Designing a minibinder for a Vibrio glutathione binding-like protein

The surface this binder covers is mostly helical, with hydrophobic side chains bordered by charged ones and by loops. It belongs to a glutathione binding-like protein from Vibrio, possibly a single domain of it. All structures and outcomes here are computed, with no experimental support.

Target sequence: ASELVRTALEQAKVEMWHRVVEFQGLYAGFQAFRNISGIYKDRENCIVEWGYESRNRVGAFLPILDERLSESEYLATDAFTIVDITAYIFIEFAENALELTVLKDYSNIARWFKSVEQRPSFHRGA

Starting binder, 88 residues: MDFSGFTAEEVAEAVRRNPSRETFEAAVEWLERIEEDPDAELSADDIDDLFDAFDVRRDAIRGDFDEEDEALYWRFLRLFIRLFRRRR

Here is the predicted structure of the unmutated complex.
């Protein structure tokens, strides 16, 4: 009974954090990038003010992630999960596409970021 | 399974209908071919639709997530970001 509850709880944490990272991280970052850069302006209506607001929302999400990683080895649970892959890509995007200084400003994210790079799959999926 | 000749909409629908590893791998291979083709274009709507469809695949693998699934998911996300940022 306790193992079944623990397994279900772990799956719920993975589901919750994956949605959080996708919506608060990646999707918001995509909105920021496409609206600020205008890369798709020939195919969509770009709204620069929404781009900057989206970037601000990404920035507001980062301390939440940092605090979570101060409490847990990996993002969703103490074990590596698919959420860590999505989150890694989000942080990389925030640094490279949105010019946010995430790894400089957030030590728990920085520690975690390096640990994800040690996964064998990190290199095989390149 | 081979998505050669498929549109982005058709690939996204195929993944939604059958979110297996085999279908997801075929979709990733399709994306690799799009990336390799300098004349290929994906609309903003295509990008959004593909990402949403791959959320269905993500949900389908809630159980055991082996090392092959990890590598495939890295491939997908890296390809997706490169295509998302591609300039004409």
């Amino acid at each position: 009974a306790s193992e079944l509850v623990r397994t279900a709880l772990e799956q719920a944490k993975v589901e919750m954090w994956h949605r959080v990272v996708e919506f608060q991280g990646l999707y918001a970052g995509f909105q920021a990038f496409r609206n600020i850069s205008g890369i798709y302006k020939d195919r969509e209506n770009c709204i620069v003010e929404w781009g900057y607001e989206s970037r601000n929302r990404v920035g507001a999400f980062l301390p939440i992630l940092d605090e979570r990683l101060s409490e847990s080895e990996y993002l969703a649970t103490d074990a590596f999960t698919i959420v860590d892959i999505t989150a890694y890509i989000f942080i990389e995007f925030a640094e490279n596409a949105l010019e946010l200084t995430v790894l400089k400003d957030y030590s728990n994210i920085a520690r975690w970021f390096k640990s994800v790079e040690q996964r064998p799959s990190f290199h095989r999926g390149a | 399974m081979d998505f050669s000749g498929f549109t982005a909409e058709e690939v996204a629908e195929a993944v939604r209908r059958n979110p297996s590893r085999e279908t997801f791998e075929a979709a990733v291979e399709w994306l690799e071919r799009i990336e390799e083709d300098p004349d290929a274009e994906l609309s903003a709507d295509d990008i959004d639709d593909l990402f949403d469809a791959f959320d269905v695949r993500r949900d389908a693998i809630r159980g055991d997530f082996d090392e092959e699934d990890e590598a495939l998911y890295w491939r997908f996300l890296r390809l997706f970001i490169r295509l998302f940022r591609r300039r004409r």

Each design mutates the best design so far, initially the starting binder, and is compared with it. Mutations are always in the binder; three-letter residue names belong to the target unless marked as the binder's.

Problem. In helix 4, tryptophan 74 lies against Ile85, Tyr88, Ile89 and Phe122 and hydrogen-bonds to Ser121, while phenylalanine 84 contacts Phe30, Phe33, Tyr40 and Phe93. What follows from changing tryptophan 74 to methionine and phenylalanine 84 to valine?

Solution. Computed binding goes down sharply. Methionine loses Ile85 and the hydrogen bond, and valine reaches only Phe30 and Phe33. Both hydrophobic patches are probably underfilled.

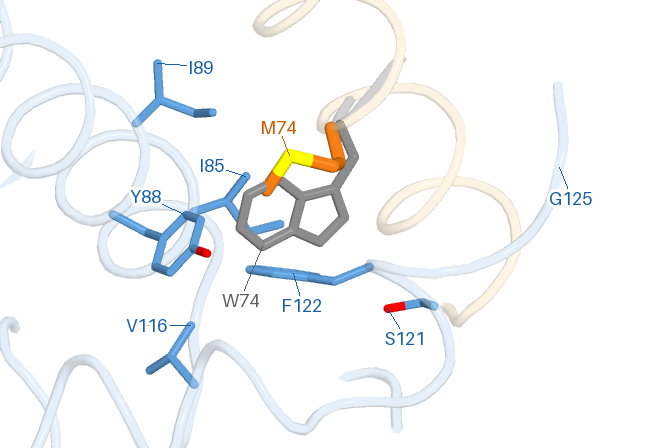
Tryptophan 74 to methionine near Tyr88 and Phe122, with the old side chain gray, the new one orange and target residues blue. The close-ups each come from a single predicted structure, whose polar contacts are dashed; the text goes by what most predictions agree on, which may be fewer bonds.

Problem. Loop phenylalanine 65 touches Ile82, and arginine 78 in helix 4 hydrogen-bonds to the backbone of Phe122 and Gly125. What about phenylalanine 65 to tyrosine with arginine 78 to phenylalanine?

Solution. The prediction is about level. Tyrosine bonds to the Ile82 backbone, and phenylalanine trades arginine's hydrogen bonds for contact with Tyr88 and Ile89, perhaps an even exchange.

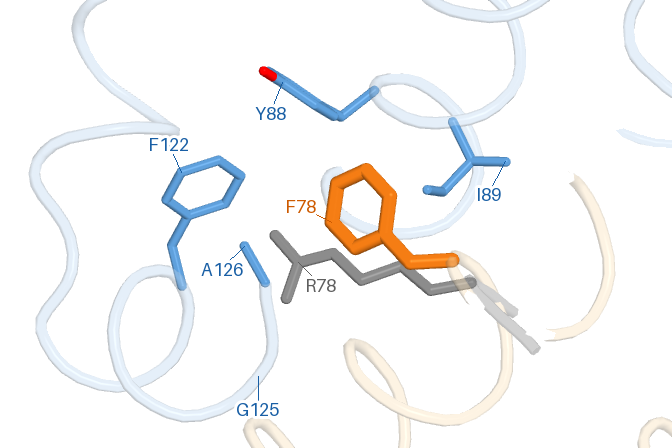
Arginine 78 to phenylalanine near Tyr88, Ile89 and Phe122.

Problem. Tyrosine 73 in helix 4 meets Ile82 and Ile85 and hydrogen-bonds to Thr86; terminal arginine 88 sits near the like-charged Arg43. How do tyrosine 73 to leucine and arginine 88 to leucine fare?

Solution. The design is predicted to bind worse. Leucine 88 finds Phe33, but leucine 73 keeps only Ile85, and the binder shifts. Tyrosine's ring and hydroxyl may help hold it in position.

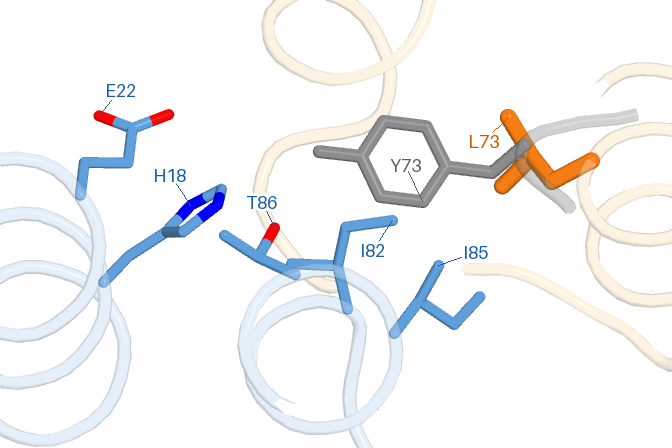
Tyrosine 73 to leucine near Ile82, Ile85 and Thr86.

Problem. Leucine 77 in helix 4 rests on Ile85, Thr86 and Ile89, and phenylalanine 84 among aromatic rings. What do leucine 77 to valine and phenylalanine 84 to valine do?

Solution. They come out far behind in the prediction. Valine 77 retains only Ile89, and valine 84 has no lasting contact. The shorter side chains likely leave gaps.

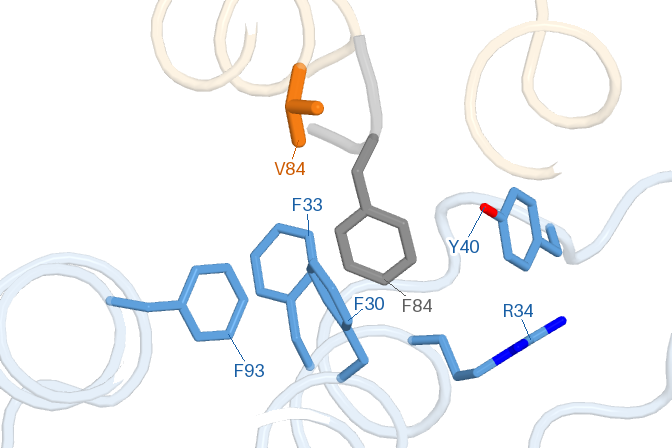
Phenylalanine 84 to valine near Phe30, Phe33 and Phe93.

Problem. Neither aspartate 45 in helix 3 nor loop glycine 63 holds a steady target contact. What comes of aspartate 45 to glutamate and glycine 63 to phenylalanine?

Solution. Computed binding goes up, and both mutations are kept. Glutamate still makes no contact, but phenylalanine settles against Val5, Gln11 and Val14. Binder residues 63 and 65 form backbone hydrogen bonds with Val5 and Glu3. This added grip on the target's N-terminus plausibly explains the gain, though neither mutation is tried alone.

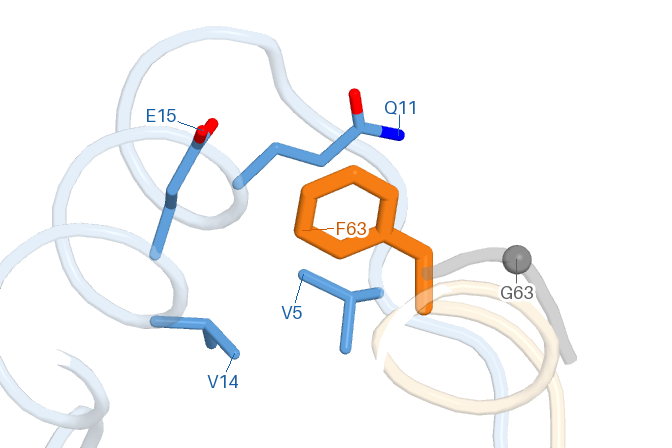
Glycine 63 to phenylalanine near Val5, Gln11 and Val14.

Problem. Loop arginine 62 touches Val14 and Glu15 near the like-charged Arg19, and tryptophan 74 fills its hydrophobic patch. What is the effect of arginine 62 to isoleucine plus tryptophan 74 to leucine?

Solution. The pair is predicted to diminish binding. Isoleucine contacts Val14 and Ile82, while leucine loses Tyr88, Val116 and Ser121, suggesting it is too small for the site.

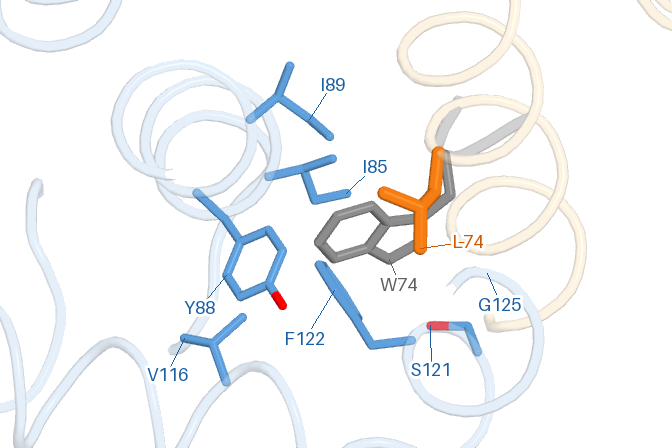
Tryptophan 74 to leucine near Ile85, Ile89 and Phe122.

Problem. Isoleucine 47 in helix 3 touches Tyr40, and phenylalanine 65 now meets Glu3, Phe80, Thr81 and Ile82. How does the design with isoleucine 47 to phenylalanine and phenylalanine 65 to histidine compare?

Solution. It comes out ahead in the prediction and becomes the best design so far. Phenylalanine 47 stays on Tyr40, and histidine keeps its neighbors except Phe80. Ring-to-ring packing on Tyr40 may help, but the contacts give no clear explanation.

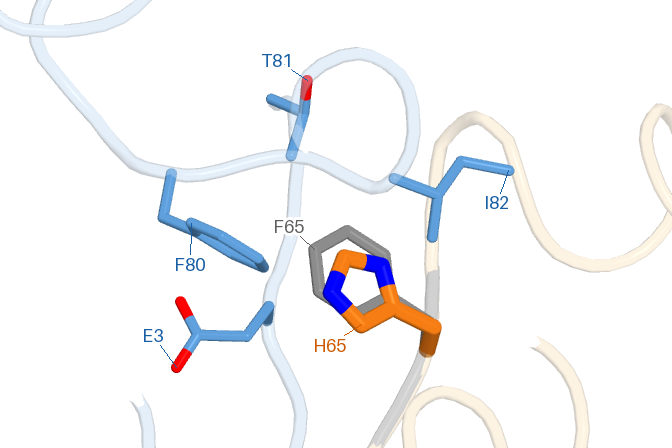
Phenylalanine 65 to histidine near Glu3, Thr81 and Ile82.

Problem. In helix 3, phenylalanine 54 has no steady target contact, and aspartate 55 forms a salt bridge with Arg19 close to Glu22. What happens with phenylalanine 54 to leucine and aspartate 55 to glutamate?

Solution. These mutations are predicted to boost binding and are carried forward. Leucine stays off the target, while glutamate loses the bridge and lies against the like-charged Glu22, which hardly explains a gain. New contacts elsewhere, including binder Arg75 with Ala126, may contribute.

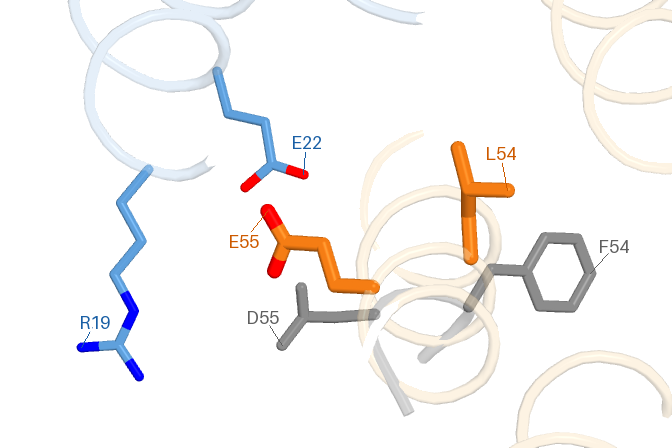
Aspartate 55 to glutamate and phenylalanine 54 to leucine, with Arg19 and Glu22.

Problem. Loop aspartate 64 touches Leu4, and phenylalanine 84 occupies the aromatic cluster. Where do aspartate 64 to asparagine and phenylalanine 84 to leucine lead?

Solution. Computed binding holds steady, so neither is adopted. Asparagine keeps Leu4; leucine keeps Phe30, Phe33, Phe93 and a backbone hydrogen bond to Tyr40. Leucine apparently has the reach that valine lacks.

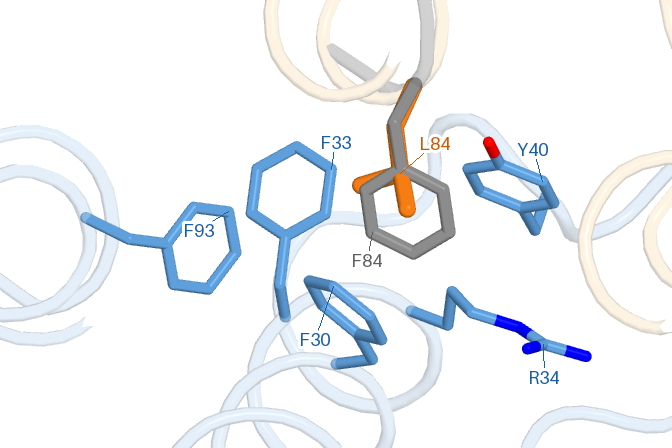
Phenylalanine 84 to leucine near Phe30, Phe33 and Phe93.

Problem. Arginine 58 in helix 3 contacts His18 and Ile82 and forms a salt bridge with Glu22; alanine 71 in helix 4 touches Arg124. What about arginine 58 to histidine and alanine 71 to lysine?

Solution. The prediction barely moves. Histidine keeps His18 and Ile82 without the bridge, and lysine touches Ser121. A new hydrogen bond from binder Glu55 to His18 may compensate.

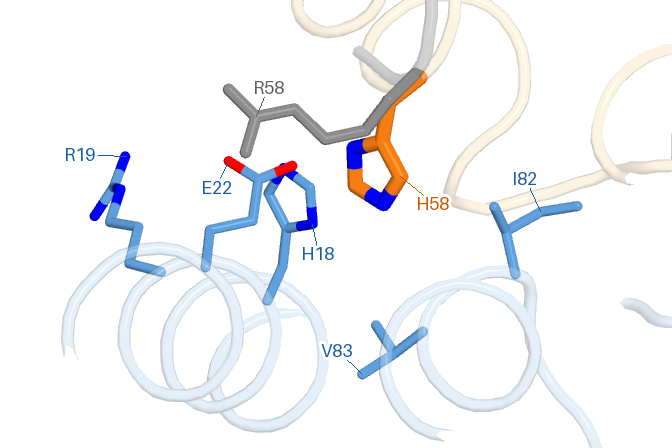
Arginine 58 to histidine near His18, Glu22 and Ile82.

Problem. Histidine 65 contacts Glu3, Thr81 and Ile82, and alanine 71 meets Arg124. How do histidine 65 to leucine and alanine 71 to isoleucine fare?

Solution. Predicted binding is similar. Isoleucine touches Ser121 and Arg124. Leucine keeps Ile82 and the backbone bond to Glu3, which presumably needs no particular side chain.

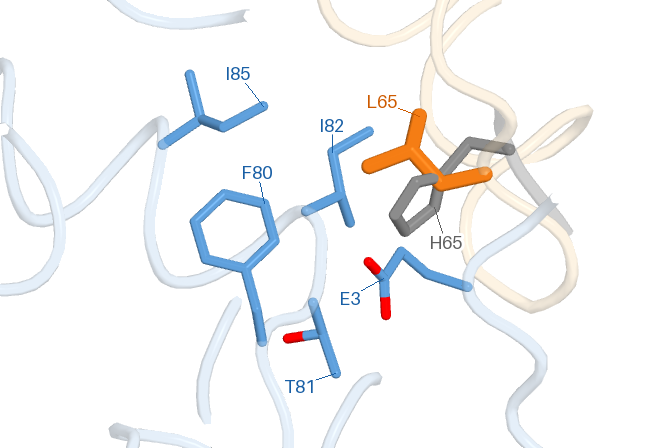
Histidine 65 to leucine near Glu3 and Ile82.

Problem. Loop leucine 42 grazes Tyr40, and arginine 75 in helix 4 touches Gly125 and hydrogen-bonds to the Ala126 backbone. What do leucine 42 to isoleucine and arginine 75 to lysine do?

Solution. They leave computed binding essentially unchanged. Isoleucine's backbone bonds to Arg43, and lysine retains only Gly125. These peripheral contacts seem to count for little.

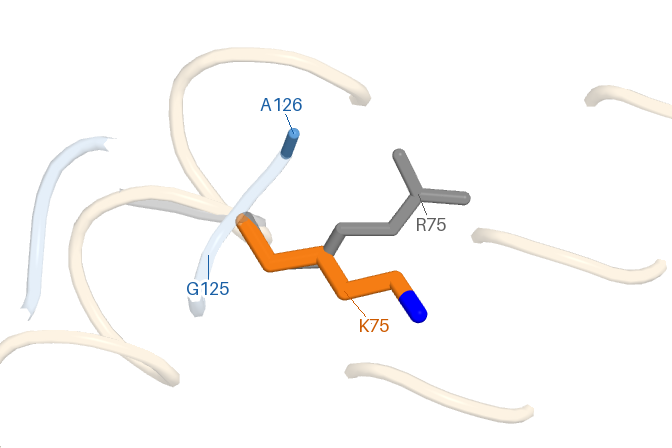
Arginine 75 to lysine near Gly125 and Ala126.

Problem. Arginine 62 now forms a salt bridge with Glu15, and arginine 75 reaches the target's last two residues. What follows from arginine 62 to methionine and arginine 75 to tryptophan?

Solution. The design ties in the prediction. Tryptophan touches only Gly125. Methionine lies along Val14, Glu15 and Ile82, so nonpolar packing may replace the charge pair.

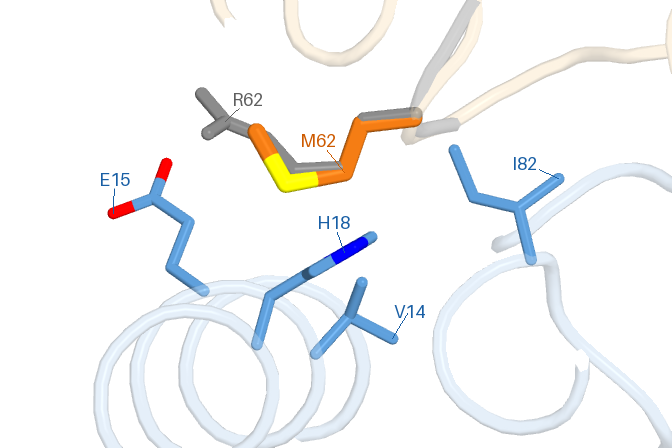
Arginine 62 to methionine near Val14, Glu15 and Ile82.

Problem. Glutamate 67 in helix 4 forms a salt bridge with Arg124, and tryptophan 74 spans Ile85 to Gly125. What comes of glutamate 67 to leucine and tryptophan 74 to methionine?

Solution. Computed binding goes down. Leucine touches only Pro120, and methionine only Ile85 and Phe122. The lost bridge and thinner packing could both contribute.

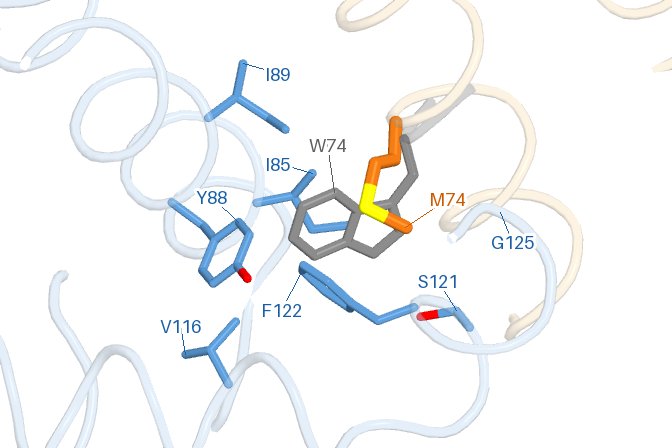
Tryptophan 74 to methionine near Ile85 and Phe122.

Problem. In helix 3, phenylalanine 51 covers Glu22, Leu26 and Phe30, and glutamate 55 touches Glu22. How does the design with phenylalanine 51 to valine and glutamate 55 to phenylalanine compare?

Solution. It is predicted to bind far worse. Valine loses hold of the target, and the new ring at 55 reaches only Leu26, probably too little to anchor this helix.

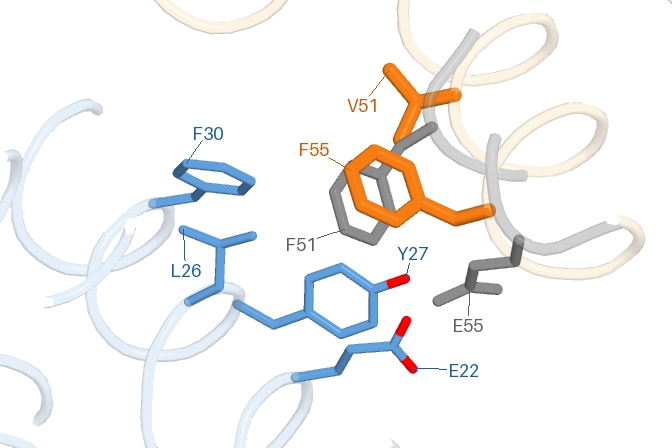
Phenylalanine 51 to valine and glutamate 55 to phenylalanine near Glu22, Leu26 and Phe30.

Problem. Tryptophan 74 both fills its patch and bonds to Ser121, while arginine 87 in the tail touches Ile39. What happens with tryptophan 74 to phenylalanine and arginine 87 to phenylalanine?

Solution. The design comes out behind in the prediction. Phenylalanine 87 makes no lasting contact. Phenylalanine 74 keeps most neighbors but loses Ile89 and the hydrogen bond, so tryptophan's size and ring NH may both matter.

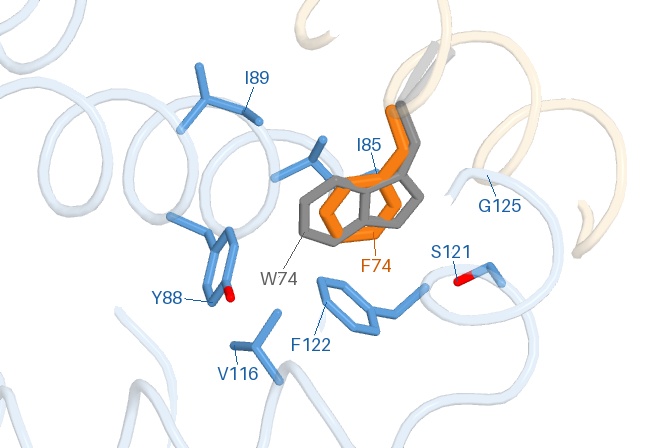
Tryptophan 74 to phenylalanine near Tyr88, Ile89 and Ser121.

Problem. Arginine 82 in helix 4 just brushes Ala126, and tryptophan 74 sits against Tyr88, Phe122 and their neighbors. What is the effect of tryptophan 74 to threonine with arginine 82 to leucine?

Solution. Computed binding goes down steeply. Leucine stays off the target and threonine touches only Phe122, likely leaving the patch largely empty.

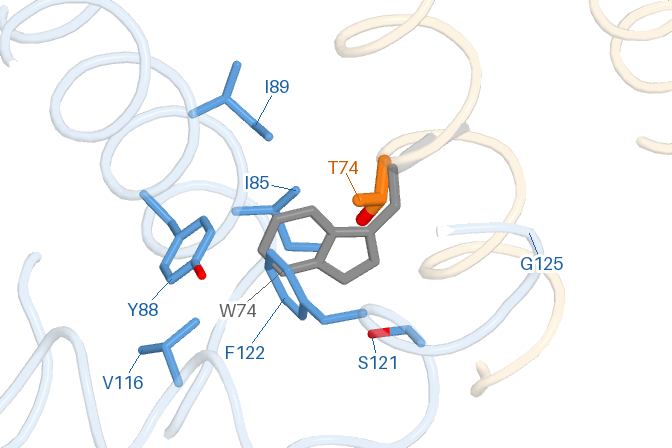
Tryptophan 74 to threonine near Tyr88 and Phe122.

Problem. Phenylalanine 51 contacts Glu22, Leu26 and Phe30, and histidine 65 meets Glu3, Thr81 and Ile82. Where do phenylalanine 51 to isoleucine and histidine 65 to tyrosine lead?

Solution. The prediction stays about even. Isoleucine contacts Tyr27, and tyrosine trades the Glu3 bond for one to the Ile82 backbone. Unlike valine, isoleucine still reaches the target, which may suffice.

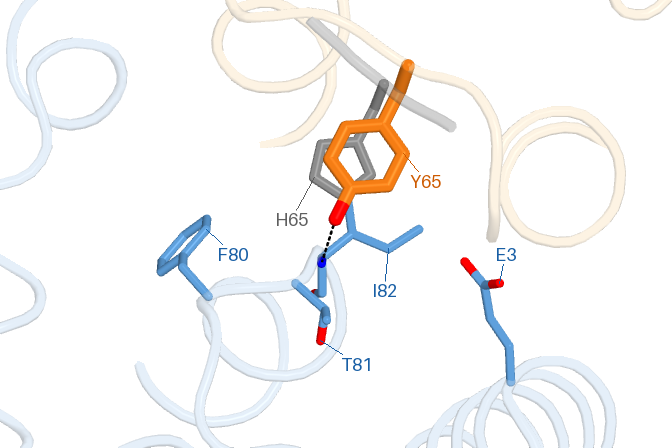
Histidine 65 to tyrosine near Glu3 and Ile82.

The best design overall carries binder residues Glu45, Phe47, Leu54, Glu55, Phe63 and His65. It is predicted to bind far better than the start, with a confidently modelled interface.

Final sequence: MDFSGFTAEEVAEAVRRNPSRETFEAAVEWLERIEEDPDAELSAEDFDDLFDALEVRRDAIRFDHDEEDEALYWRFLRLFIRLFRRRR

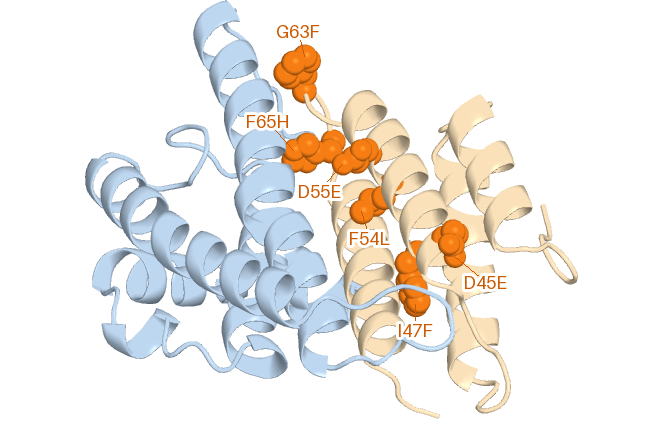
The final complex, with the target pale blue, the binder pale orange and side chains that differ from the start as orange spheres.

Because mutations come in pairs, lessons about single positions are inferences. The predictions favor a bulky hydrophobic face on binder helix 4: tryptophan at 74 against Tyr88 and Phe122, phenylalanine or leucine at 84 in the Phe30 cluster, tyrosine at 73 bonding to Thr86, and leucine at 77 on Ile89. They also favor phenylalanine at 63 against Val5 and Val14, a sizable hydrophobe at 51, and possibly phenylalanine at 47 and glutamate at 67. Binder positions 58, 62, 65, 71, 75 and 78 appear tolerant. The changes to avoid are those that shrink the anchors, since every design replacing tryptophan 74, or placing valine at 51, 77 or 84, is predicted to bind worse.